The binder covered a patch of the proteinase inhibitor I42 chagasin domain-containing protein from Micromonosporaceae, where a short helical turn, neighbouring strands and loops presented a mix of nonpolar, polar and charged side chains.

Target sequence: MAELELDKDAAGGTHRAATGDTVVISLPETPTTGYRWALDAYDPQVLRLDGDEFSPAGAGLGAGGARRFRFVAVGPGTTPVRLARRREWVGGGAERFDTTVQVTDPDGA

Starting minibinder, 78 residues: DEDIENFIGFLATQLYRFVKNKKLIRELYKEGKKKKPKTPEEAINIFLEIFKKKDKKNYKKYSKEFRKKVKEILKLIQ

Backbone model:
Amino acid sequence: MAELELDKDAAGGTHRAATGDTVVISLPETPTTGYRWALDAYDPQVLRLDGDEFSPAGAGLGAGGARRFRFVAVGPGTTPVRLARRREWVGGGAERFDTTVQVTDPDGA
Amino acid sequence: DEDIENFIGFLATQLYRFVKNKKLIRELYKEGKKKKPKTPEEAINIFLEIFKKKDKKNYKKYSKEFRKKVKEILKLIQ
């Protein structure tokens, strides 16, 4: 069982994991703006979302940090993972993060 | 300034978690910005005043817990 850590630099890429691995996507966020990363698309037969949490990097109004989304790879397949940073009460127009995760069964390694 | 306008957006986002009414929240955001508060405390008071005027029922139900949640978050980042 391994942990695949992806950050903003993973955008547009394809990343491999084995069934049973943890996949963590960590993206910059400033929560006192009301913008938050939201998960728009993934295949729940391939990845299961276990949750998200915020890790602050500093103090004060306007201080930033990282929002971390934690998945478990639960079945073989390929899925996009698409997130958007938005205010939930506003439609349209958002900073986006798109990546691809390929999950295979752990075999003879 | 931009920090206070962003903070009003934060208040809107936090209230949305109590009251799932996008139209109301958008109205509160727009009117709160028009009042041009200068401090976070002034922004909170103005936001709650507008909330009370537009939806007295939900204001009575959620205003105390909303204010508590906002203050808890501010303490964690200060």

On the target, P31, T32 and T33 formed the turn, R36, F54 and P56 lay in strands, and G34, A59 to G62 and R87 to W89 lay in loops. All structures and outcomes here were computed by comparing predicted interfaces, and none was measured.

The first candidate carried D3L and I73F on the binder; predicted affinity rose sharply over the start, which had no reliable binding position. Binder F73, in helix 4, rested against target P31, T32 and F54, while L3, in helix 1, only grazed target L61 and G62. An aromatic ring suits such a largely nonpolar patch, but neither edit was tested alone. Both entered the baseline, the best design so far.

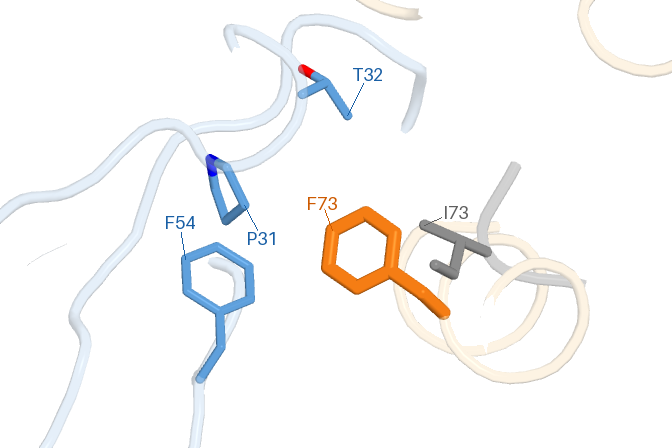
Binder edit I73F, with the old side chain gray, the new one orange, and target P31, T32 and F54 blue. Dashes in these pictures mark polar contacts in a single prediction; some don't hold up in repeat predictions, and the text doesn't count them.

The read on P40Q with I77M was a large loss in predicted affinity. Binder P40, in helix 3, had leaned on target L61, and I77, in helix 4, had touched G60 and L61 and shared a backbone hydrogen bond with G60. The edited binder could not be placed reliably. Either edit may have disturbed the fit to this loop, and both were dropped.

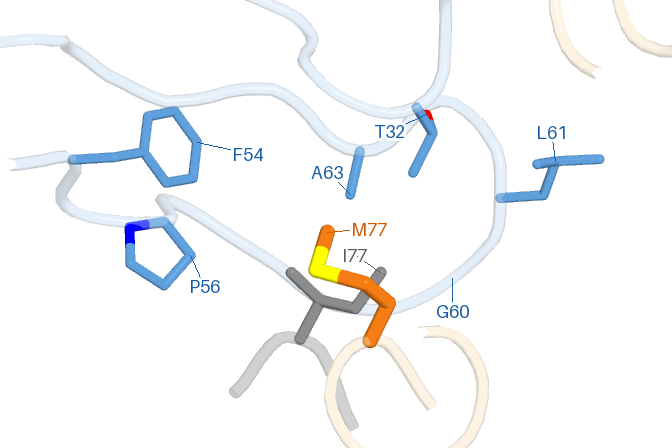
Binder edit I77M, with target F54, P56, G60 and L61.

L74M registered as essentially no predicted change from the baseline. In helix 4, methionine met target L61 more fully than leucine had, but binder I77 lost its own contact with L61. The two shifts may have cancelled, and L74 stayed.

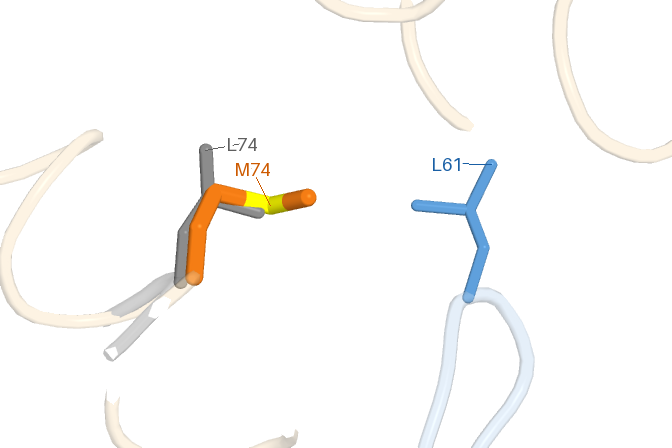
Binder edit L74M, with target L61.

With G9A on the binder, modelled affinity increased greatly. Glycine in helix 1 had only brushed target T33, G34, R87 and W89, whereas alanine sat against W89. Elsewhere, binder R17 gained contact with target R36, while binder F7 lost its backbone hydrogen bond to T32 and binder Y29 lost its hydrogen bond and packing with R87. The methyl group probably filled a small gap beside the tryptophan and may have steadied the helix. G9A joined the baseline.

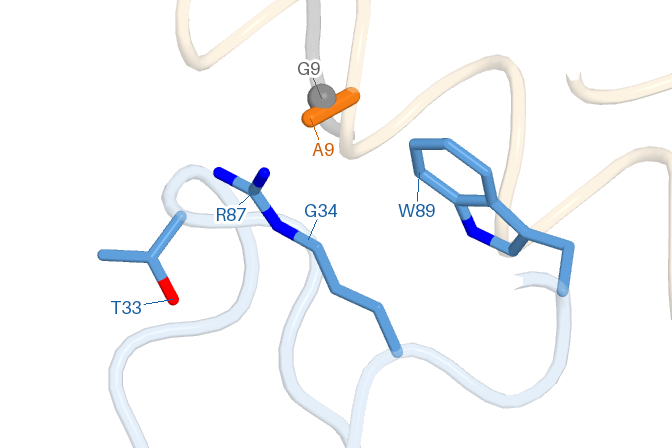
Binder edit G9A, with target T33, G34, R87 and W89.

For A9R, the prediction was a steep loss in affinity. Arginine traded the contact with target W89 for one with T33 and brought its positive charge close to target R87. Binder N6 shifted from target T33 to T32, and binder T13 stopped packing against G34. Repulsion and bulk were both plausible causes, and A9 remained.

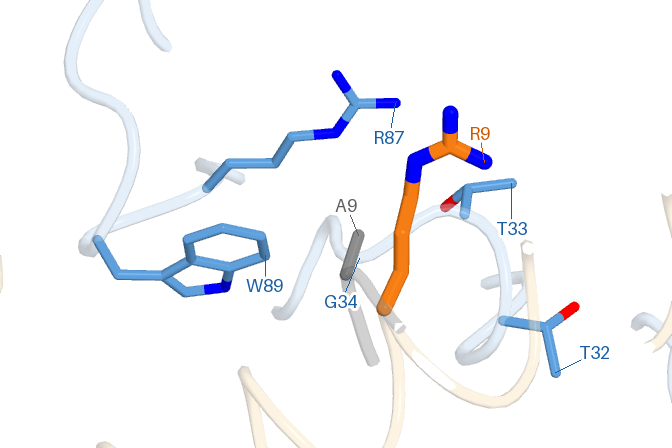
Binder edit A9R, with target T33, G34, R87 and W89.

T13Y came out as a large predicted regression from the baseline. Binder T13, in helix 1, had hydrogen-bonded to target W89 and the G34 backbone while nestling against G34 and R36. With tyrosine, no dependable arrangement of the complex emerged, suggesting that its hydroxyl, at the end of a bulky ring, could not replace threonine's. The edit was discarded.

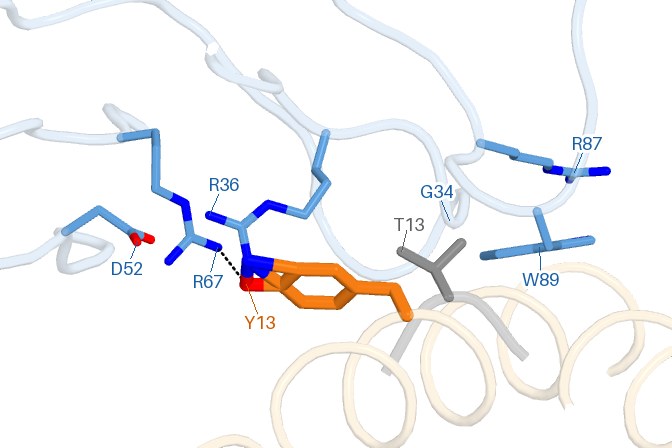
Binder edit T13Y, with target G34, R36, R87 and W89.

The next candidate carried T13W; computed affinity fell far below the baseline. The binder again had no reliable placement. Both aromatic replacements were probably too large for a site where threonine fitted closely and satisfied polar partners. T13 was kept.

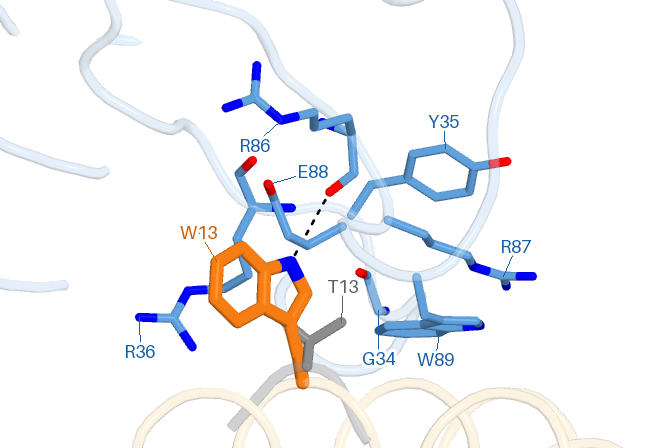
Binder edit T13W, with target G34, R36, E88 and W89.

F7W read as a loss in predicted affinity. Binder F7, in helix 1, had lain against target L61, and tryptophan kept that contact while adding packing with T32. These contacts did not explain the loss. The baseline retained F7.

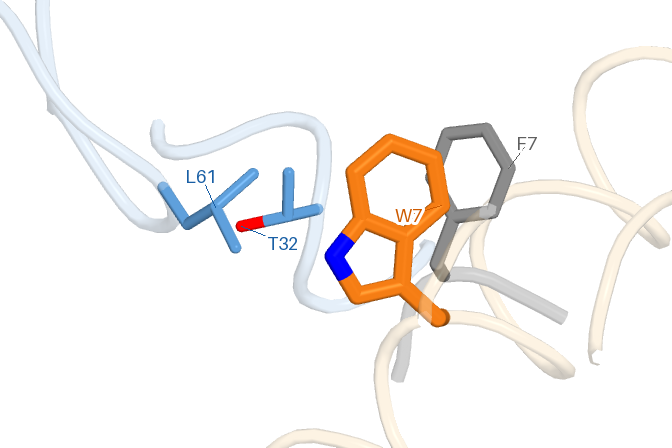
Binder edit F7W, with target T32 and L61.

F73W was modelled as a major step back from the baseline. The larger ring still reached target P31 and F54 but no longer T32, although binder A9 gained contact with target R87. Phenylalanine seemed to match the shape of this patch better, and it stayed.

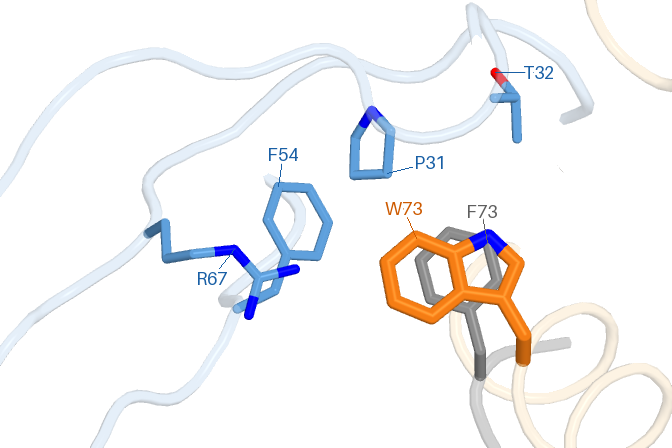
Binder edit F73W, with target P31, T32 and F54.

With F10V on the binder, expected affinity decreased sharply. Binder F10, in helix 1, had covered target P31 and T32, and the valine candidate had no trustworthy docked position. A short, branched side chain probably could not reach across the turn, and valine is also less suited to a helix. F10 was retained.

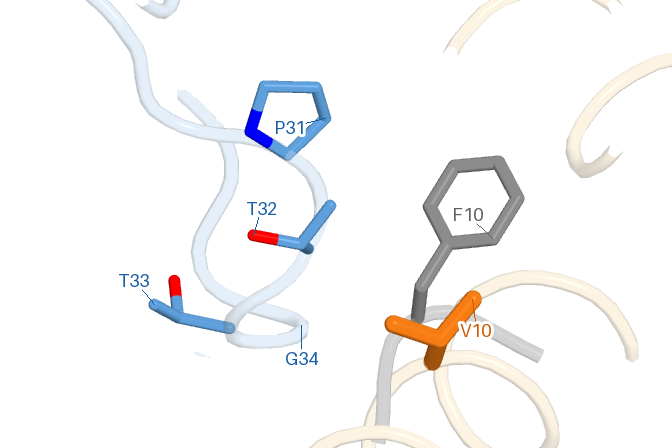
Binder edit F10V, with target P31, T32, T33 and G34.

The read on A9Q with L76F was a heavy loss in computed affinity. Binder Q9 kept contact with target W89 and added a hydrogen bond to R87, while F76, in helix 4, met target F54 and P56 as leucine had. The contacts offered no clear explanation, and extra bulk at either site could have been responsible. Neither edit was kept.

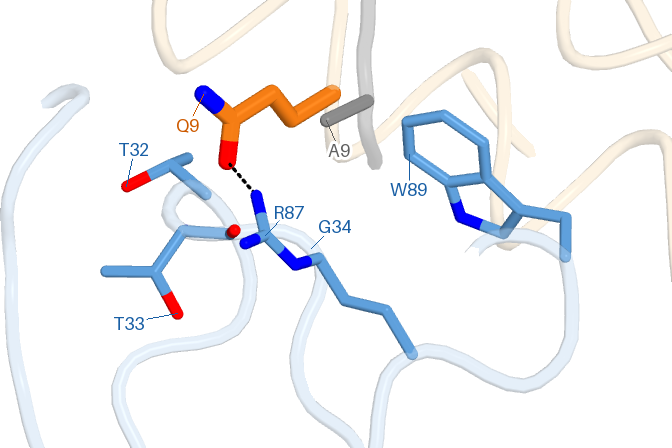
Binder edit A9Q, with target T33, G34, R87 and W89.

Y16K registered as a large predicted regression. Binder Y16, in helix 1, had spanned target E88 and W89. Lysine touched only E88, forming no salt bridge despite its opposite charge, and binder A9 also lost W89. Aromatic packing around the tryptophan appeared more useful than a positive charge, and Y16 stayed.

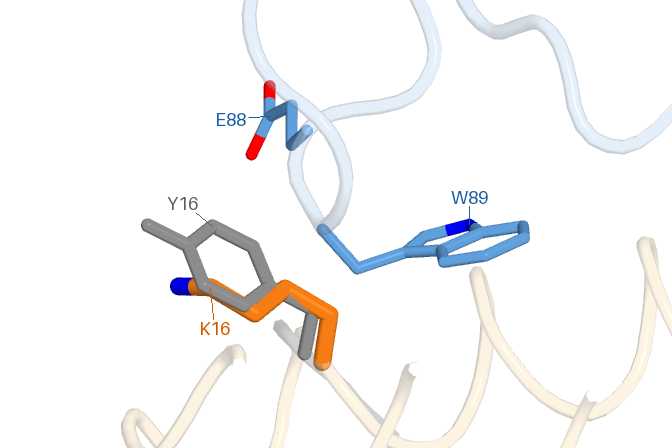
Binder edit Y16K, with target E88 and W89.

Another candidate carried R17D; predicted affinity increased relative to the baseline. Binder R17, in helix 1, had pressed a positive charge against target R36, whereas aspartate formed a salt bridge with it. Binder F7 regained its backbone hydrogen bond to target T32, and binder A9 gained contact with R87. These gains apparently outweighed new like-charge pairings of binder D17 with target E88 and binder K69 with target R36. R17D joined the baseline.

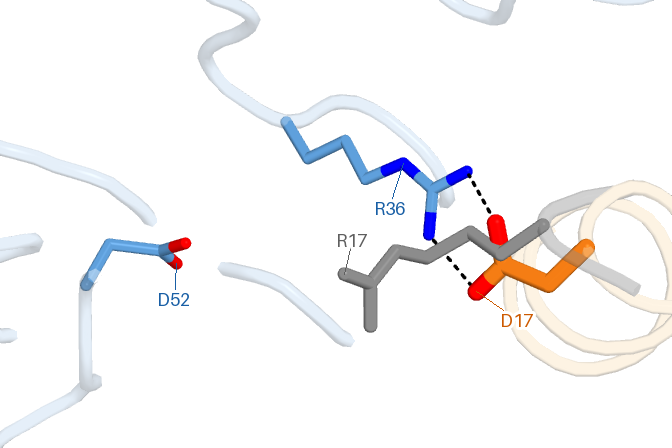
Binder edit R17D, with target R36 and D52.

For A12I, the prediction was a large loss in affinity. Both side chains touched target W89 from helix 1, but with isoleucine, binder R26 in helix 2 lost its packing against W89 and binder F7 lost its backbone bond to T32. The added bulk may have pushed neighbouring contacts apart. A12 remained.

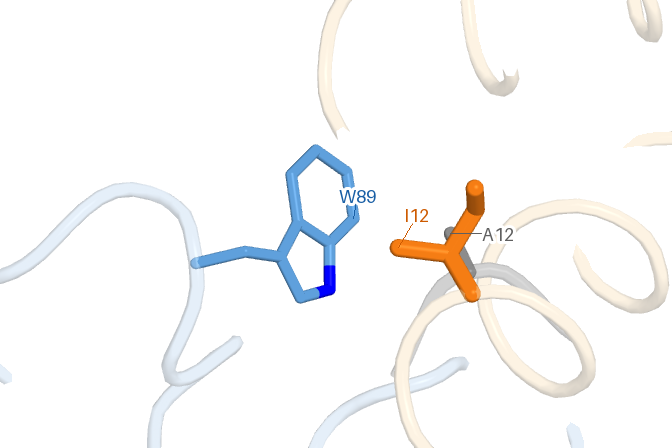
Binder edit A12I, with target W89.

F10N came out as a predicted regression from the baseline. Asparagine kept contact with target T32 and replaced packing against P31 with a hydrogen bond to its backbone. Binder F7 lost its backbone bond to T32 and binder F73 lost target F54, although binder K69 no longer sat close to R36. The new bond may explain why this candidate held a defined position when valine had not, but neither matched the ring. F10 stayed.

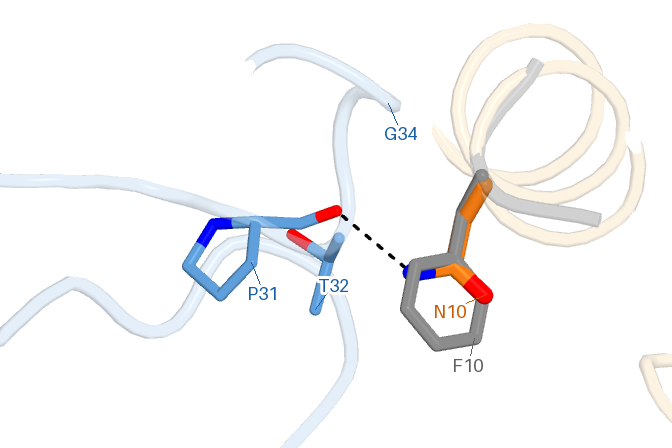
Binder edit F10N, with target P31, T32 and G34.

With D17E on the binder, modelled affinity decreased. Glutamate lost the salt bridge and only skimmed target R36, and binder K69 also ceased to lie near R36. Since the charge was unchanged, the extra methylene probably misplaced the carboxylate. The edit was dropped.

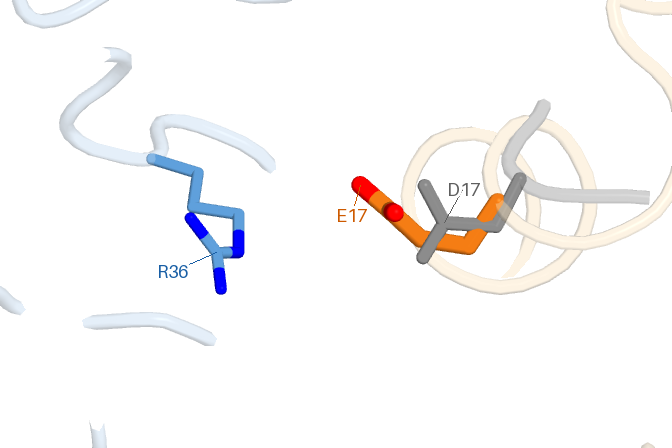
Binder edit D17E, with target R36.

The best design overall carried D3L, G9A, R17D and I73F. It had a confidently modelled interface and was predicted to bind far better than the start.

Final sequence: DELIENFIAFLATQLYDFVKNKKLIRELYKEGKKKKPKTPEEAINIFLEIFKKKDKKNYKKYSKEFRKKVKEFLKLIQ

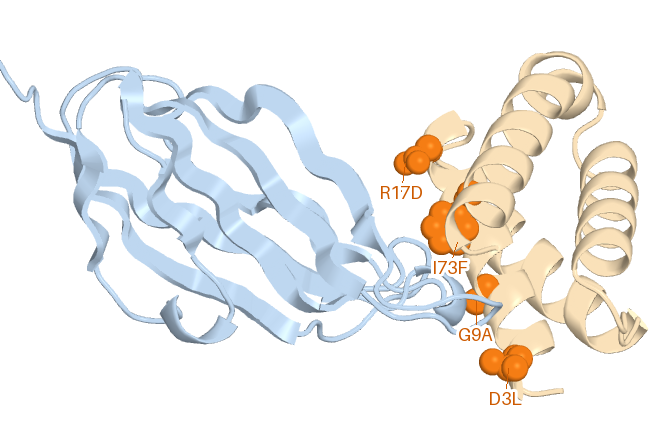
The whole final complex, with the target pale blue, the binder pale orange, and side chains that differ from the start as orange spheres.

The predictions favored a binder that covered target P31 and T32 with phenylalanines at positions 10 and 73, the latter also reaching F54. Around target W89, they favored small alanines at binder positions 9 and 12, a compact hydrogen-bonding threonine at 13 and an aromatic tyrosine at 16, with K22, I25, R26 and Y29 of helix 2 completing the enclosure. Opposite target R36, a short acidic aspartate at 17 did best. Binder F7, P40, L76 and I77 supplied nonpolar contacts with target P56, G60 and L61, though the last three were edited only in pairs.

The predictions disfavored added bulk at binder positions 9, 12 and 13, tryptophan at 7 or 73, loss of the rings at 10 or 16, and either a positive charge or a longer acid at 17.